User: The target is an ornithine carbamoyltransferase from Actinomycetes, possibly a single domain of it, and the binder is a nanobody. What is the site like?

Target sequence: MTRHFLRDDDLSPPEQAEILQLAAELKKDPLSHRPLEGPRGVAVIFDKTSTRTRFSFEMGIAQLGGHAVVVDARSTQLGRDETLGDTAKVLSRYVDAIVWRTFGQDRLTAMAAAATVPVVNALSDQFHPCQVLADLQTITERKGSLPGLKLSYFGDGANNMAHSLLLGGATAGIHVTIAAPGTFAPTTRCGSPPKGAPRPPARP

Starting nanobody: QVQLQESGGGLVQAGGSLRLSCVASGRTVSDFDNVWFRQAPGKERKFVAAIYDDDTDYAESVKGRFTISRDNAKNTVHLQMNSLKPEDTAVYYCHSEDDDTDYSYWGKGTQVTVSS

Here is the predicted structure of the unmutated complex.
């Protein structure tokens, strides 16, 4: 089965730790690992362009030896009788991975169901998993170790950052608390309604 | 603080029409990406339609039947829903994304029920 990264708990705790270690190595020497050499192509799709996200993926892919094919949603063929499933099948023939910034998590799920290459969530309505990996890297640099840390998030518990901090933080062994009014509690299966800080399962 | 309030939901017979409205306060709707989602009982929330800049996008299941639009003078986003089907029954949520902060905002939802 093709592996995807659509939400933070798609990674096991050992896998997340390995990715964070790799990220630390690449930060010191961006050219130390070139798994996309060839170059291998990566489709980077934006429903709406984000300069920060675009630069991050374009440059990250180039530093790994690959080539980013950046697709603006306005230039896509989705409205010309082409479904998400058909698009996924076509892209799977030409690239080795698909990165997509879209509005709906359900669209990422539909793309991943038809793709034969990995699909990576760049940002959706429910999750922002790549950003939480970056946040965990920063916390590791400041604190040295992640398991056992306590983190409080103040704000709208229904937004994508709160959902991803719950899942990604829990995967790292962090005790995450969402401090939000009841009307802004998390709205997905990523967490329990708060009464204190319920921890989603991080380990088997 | 940005707040979103949906209205215009209700009960309608199959084949009928409804117009949903989402009034924003705190910031101008033209400064956001504006999205409608819906959630049927016991199901995951699903994308319906988006409007951003001069462009729109629609879920395949609603294309040709639903139209999203903005009224900047009233700081309102609309969803015109025509040819309604029982499978369109859901709570409809207004959603706005702020480009500068990646922060997003949700309304509390409005119920749409389509009877046979």

Model: The site is built largely from loops. The target's F103 offers an aromatic surface, surrounded by basic K48, R74, R101 and R107 and acidic D47, D106 and D125. Nanobody numbering here is sequential. All structures and binding effects discussed are computed, not measured.

User: The first step is D33A in CDR1, where the aspartate lies against the target's F103 and forms a salt bridge with K48. What happens?

Model: Predicted affinity increases, and this becomes the current lead. Alanine still touches both residues, while new salt bridges join binder D53 to target K48 and binder R45 to target D125. A small nonpolar group probably suits the edge of F103 better than a carboxylate, which is costly to strip of water.

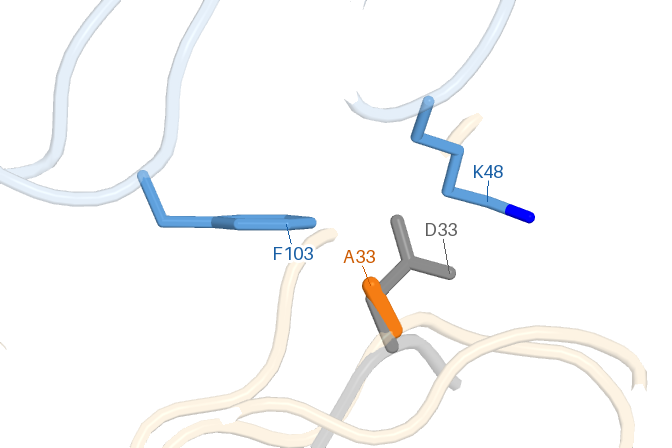
D33A beside target K48 and F103, with the old side chain gray, the new one orange and target residues blue. These views use one predicted model apiece and draw its polar contacts as dashes; the text counts only contacts that most of the models share.

User: What about Y105K in CDR3? The tyrosine only grazes the target's D156.

Model: Predicted affinity is essentially unchanged, so the substitution is not kept. Lysine also just brushes D156 without pairing with it, and binder D53 loses its bridge to target K48. This position seems peripheral.

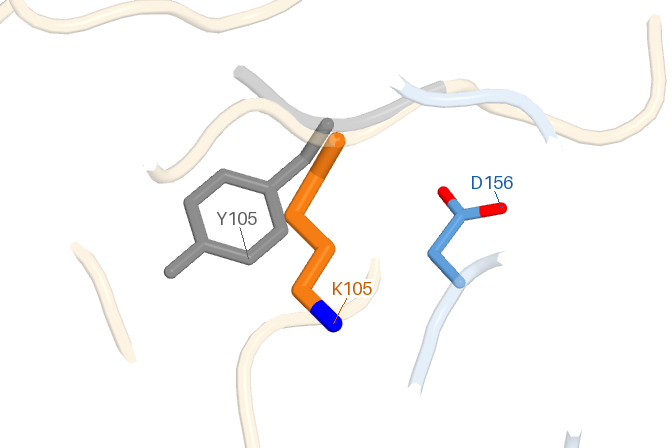
Y105K with target D156.

User: Next come A33I and D53Q. A33 rests on target K48 and F103, and D53, in CDR2, pairs with K48 and R74.

Model: The pair underperforms badly in silico, with no reliable binding pose. Isoleucine may crowd F103, and glutamine cannot form salt bridges, but their effects can't be separated.

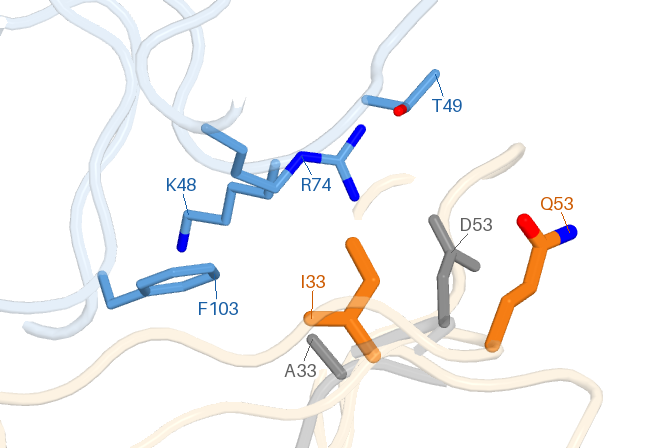
A33I and D53Q with target K48, R74 and F103.

User: And V35F, at a CDR1 valine that sits against the target's F103?

Model: Predicted affinity decreases sharply, and the complex cannot be modelled with confidence. There is probably too little room for another ring beside F103.

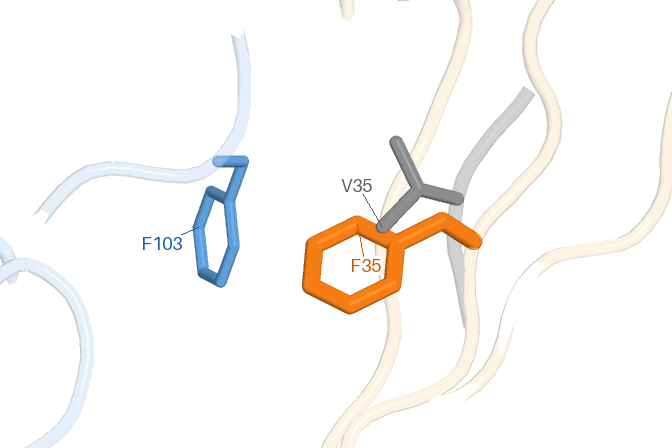
V35F with target F103.

User: How do Y52K and H95R fare? Y52, in CDR2, hydrogen-bonds to the target's D47 backbone and contacts D47, K48, R74 and F103. H95, in CDR3, skims D125.

Model: They underperform by a wide margin in silico, leaving no dependable pose. Added positive charge may be unwelcome near the target's basic residues, though either substitution could be responsible.

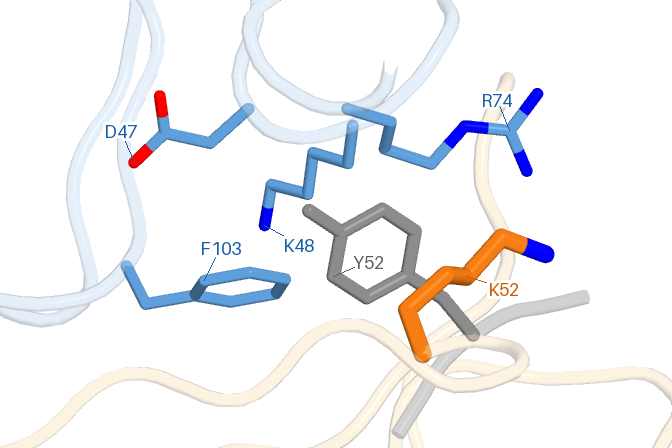
Y52K with target D47, K48, R74 and F103.

User: Take T101D with Y103D in CDR3. The threonine lightly touches target R52, and the tyrosine target Y153 and N159.

Model: Predicted affinity decreases. Binder D101 bridges to target K48 and R101, but D103 finds no stable partner. The nanobody shifts: its F47 gains contacts, while F37 leaves target F103 and G104, and R45 trades its D125 salt bridge for a backbone bond to Q126. These losses may outweigh the new charge pairs.

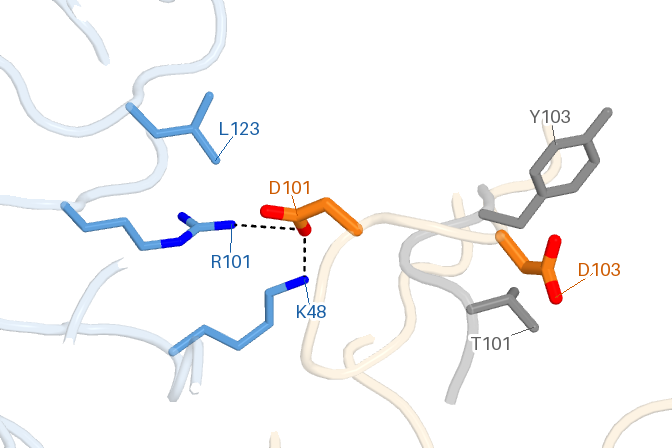
T101D and Y103D with target K48, R101 and L123, the old binder overlaid on the new pose.

User: What of D53G with D55S in CDR2? Both aspartates pair with the target's R74, and D53 also with K48.

Model: This design outperforms the current lead in silico and replaces it, carrying both substitutions forward alongside D33A. G53 makes no lasting contact, while S55 lies against R74 and hydrogen-bonds to its backbone. The pose moves, drawing binder Y52 away from target D47 and F103. A less acidic, more flexible loop may settle more easily, but neither substitution can be credited alone.

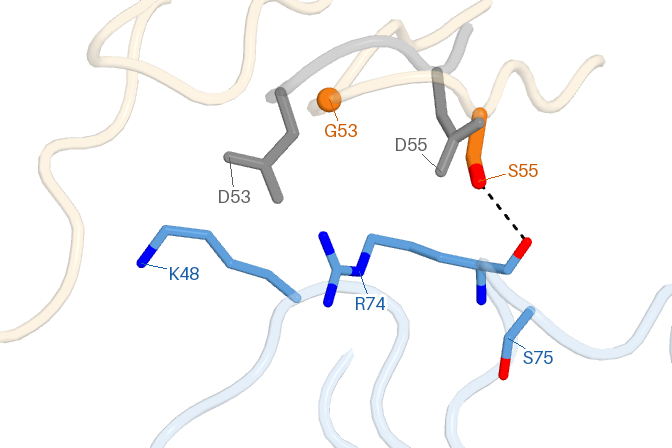
D53G and D55S with target K48, R74 and S75.

User: Now A33S and D99S. A33 touches target K48 and F103, and D99, in CDR3, makes a backbone hydrogen bond with K48.

Model: Here predicted affinity decreases. S33 keeps only F103, and S99 merely brushes target T49 and R101. In the altered pose, binder Y52 returns to D47 and F103, but E97 comes off F103. A looser hold on K48 is a plausible cause.

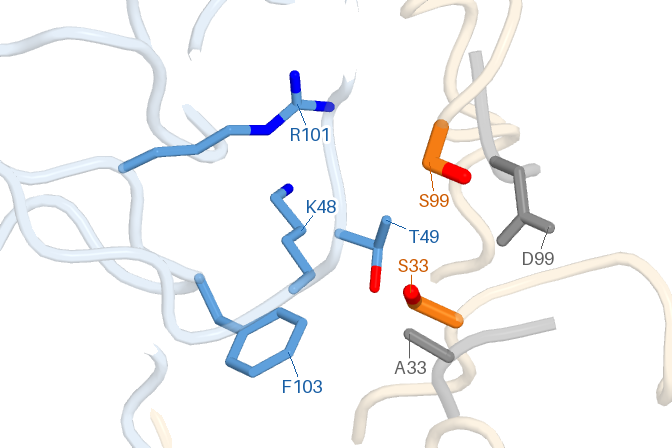
A33S and D99S with target K48, T49, R101 and F103.

User: What about V35L and D98Y? V35 meets the target's F103, and D98, in CDR3, has a backbone hydrogen bond with K48.

Model: The result is a steep decrease in predicted affinity, without a trustworthy pose. As with phenylalanine, a larger residue at 35 may not fit, although the bulky tyrosine could also disturb CDR3.

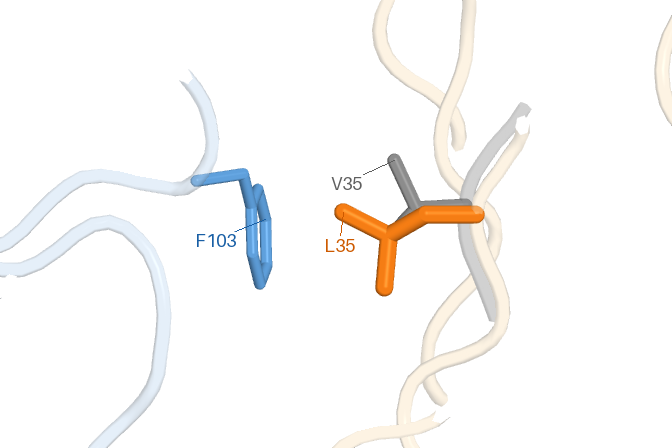
V35L with target F103.

User: Suppose A33D and S55D restore those aspartates. A33 contacts target K48 and F103, while S55 contacts R74 and bonds to its backbone.

Model: That underperforms in silico, even though the salt bridges to K48 and R74 return. The pose changes, and binder Y52 moves from R74 back to D47 and F103. This agrees with the earlier preference for alanine at 33, though the share of position 55 is unclear.

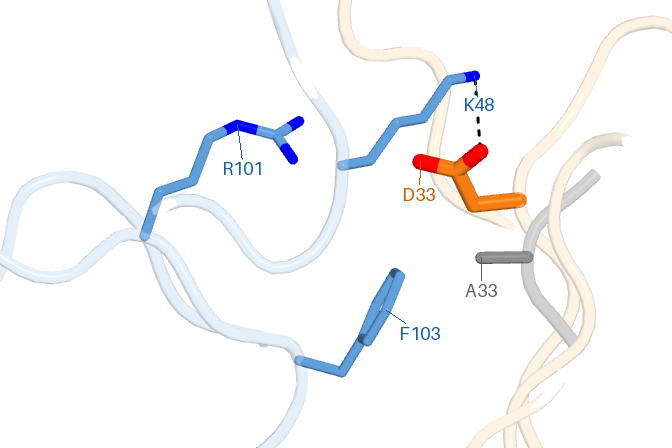
A33D with target K48, R101 and F103.

User: And Y52D alone? In the current lead, the tyrosine leans on the target's K48 and R74.

Model: Predicted affinity holds about level, and the tyrosine stays. Aspartate forms a salt bridge with R74, and binder K63 gains a hydrogen bond to the target's G79 backbone. These may offset the lost ring contacts.

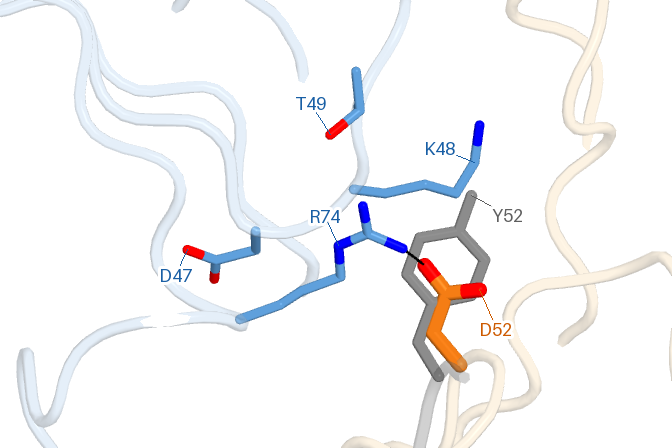
Y52D with target D47, K48, T49 and R74.

User: What does S104Q do in CDR3? The serine hardly reaches the target's D156.

Model: Predicted affinity increases, so S104Q joins the current lead. Glutamine hydrogen-bonds to the backbone of target S124, D125 and N160 and nestles against the last two. The pose adjusts, and binder D102 gains salt bridges to target K48 and R101. The longer side chain likely carries its amide into a polar niche beyond serine's reach, anchoring the loop.

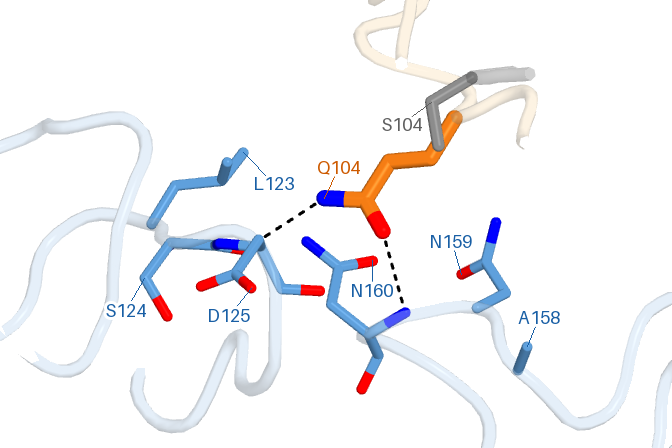
S104Q with target S124, D125 and N160.

User: Next are Y52F and D57E in CDR2. Y52 touches target K48, and D57 pairs with R107 while sitting near the like-charged D47.

Model: Together they underperform heavily in silico. F52 touches K48 and R74, and E57 keeps the same charged neighbors. The pose shifts, with binder E97 slipping off K48 and F103 and D98 losing its bond to K48, although D99 gains a bridge there. The local contacts don't explain so large a loss.

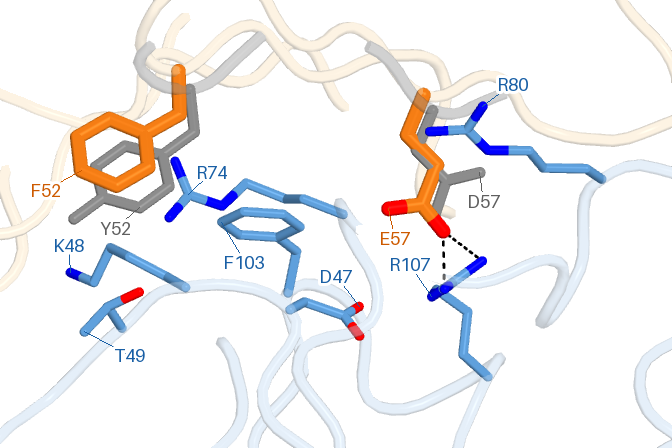
Y52F and D57E with target D47, K48, R74 and R107.

User: How about E97D with Q104N? E97, in CDR3, lies on target K48 and F103 and pairs with R101. Q104 bonds to the backbone of S124, D125 and N160.

Model: Predicted affinity decreases greatly. D97 retains only the R101 bridge, and N104 just skirts its niche. As the nanobody moves, its D98 and D102 lose their bonds to target K48, though D99 gains one. Both side chains are a carbon shorter, so reach probably matters at one or both positions.

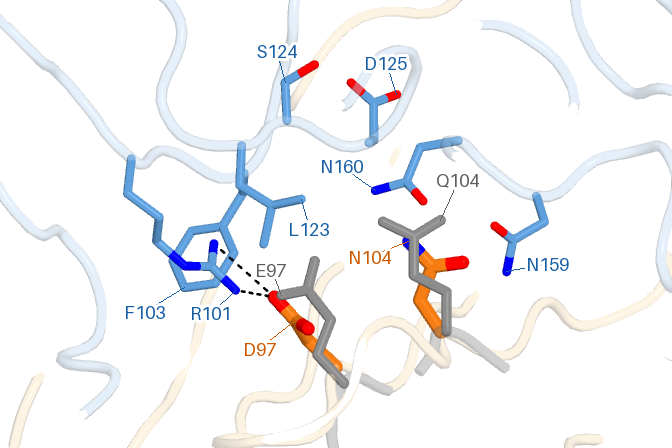
E97D and Q104N with target R101, F103, D125 and N160.

User: Consider D102Q with Q104Y. D102 pairs with target K48 and R101 and touches L123, while Q104 holds the backbone of S124, D125 and N160.

Model: This falls far short of the current lead in silico. Q102 only brushes target H128 and Q131, and Y104 rests on L123 and N160 without glutamine's hydrogen bonds. The pose shifts too. Losing both sets of polar anchors probably unseats CDR3.

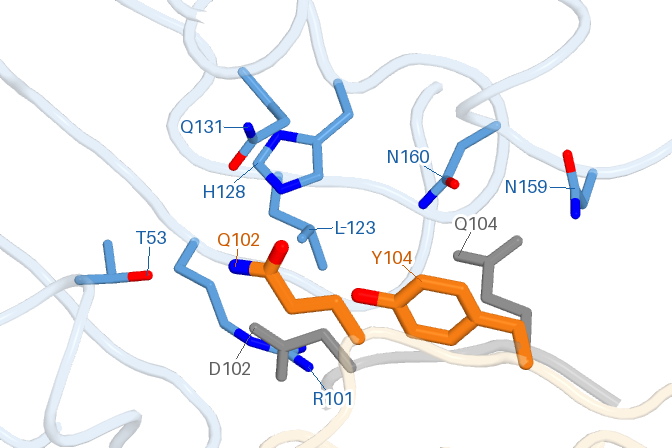
D102Q and Q104Y with target R101, L123, H128 and N160.

User: And Q104Y by itself, replacing the glutamine bonded to the target's S124, D125 and N160?

Model: Predicted affinity again decreases steeply. Tyrosine makes only glancing contacts, the pose moves, and binder D102 loses its bridges to target K48 and R101. This substitution suffices for a large loss, suggesting that a ring cannot stand in for the amide.

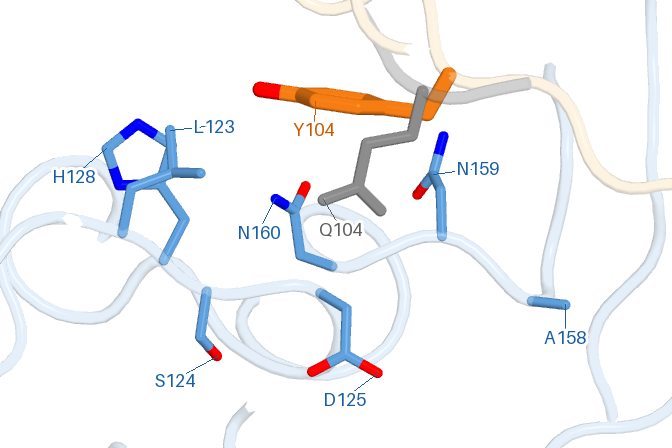
Q104Y with target L123, S124, D125 and N160.

User: Which design comes out best, and what does this target want?

Model: The best carries D33A, D53G, D55S and S104Q. It far outperforms the start in silico, with a confidently modelled interface.

Final nanobody: QVQLQESGGGLVQAGGSLRLSCVASGRTVSDFANVWFRQAPGKERKFVAAIYGDSTDYAESVKGRFTISRDNAKNTVHLQMNSLKPEDTAVYYCHSEDDDTDYQYWGKGTQVTVSS

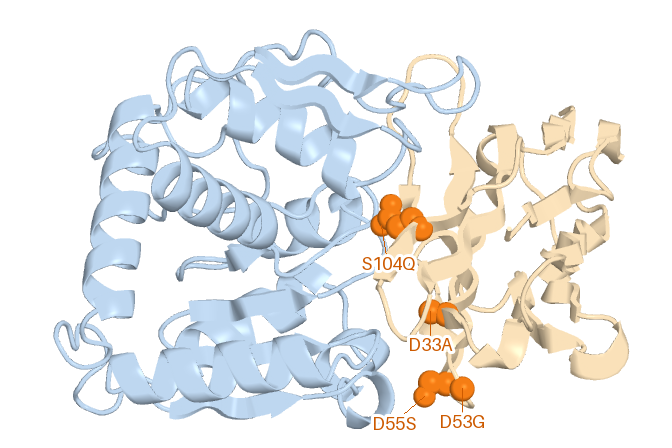
The final complex, with the target pale blue, the binder pale orange and side chains that differ from the start as orange spheres.

The predictions favor a close nonpolar fit around the target's F103, made by the binder's small A33, V35 and A50 and its framework aromatics F37 and F47. In CDR3 they favor glutamine at 104 for the backbone of target S124, D125 and N160, with acidic E97 and D102 facing target K48 and R101. At the edges, binder R45 pairs with target D125 and binder D57 with target R107. Near target R74, glycine at 53 with serine at 55 is preferred to the aspartates, while 52 accepts tyrosine or aspartate.

The predictions argue against extra bulk at 35, aspartate at 33, tyrosine at 104, and shortening 97 and 104 together. They also discourage adding charge merely to make salt bridges, since several designs gain one and still lose predicted affinity.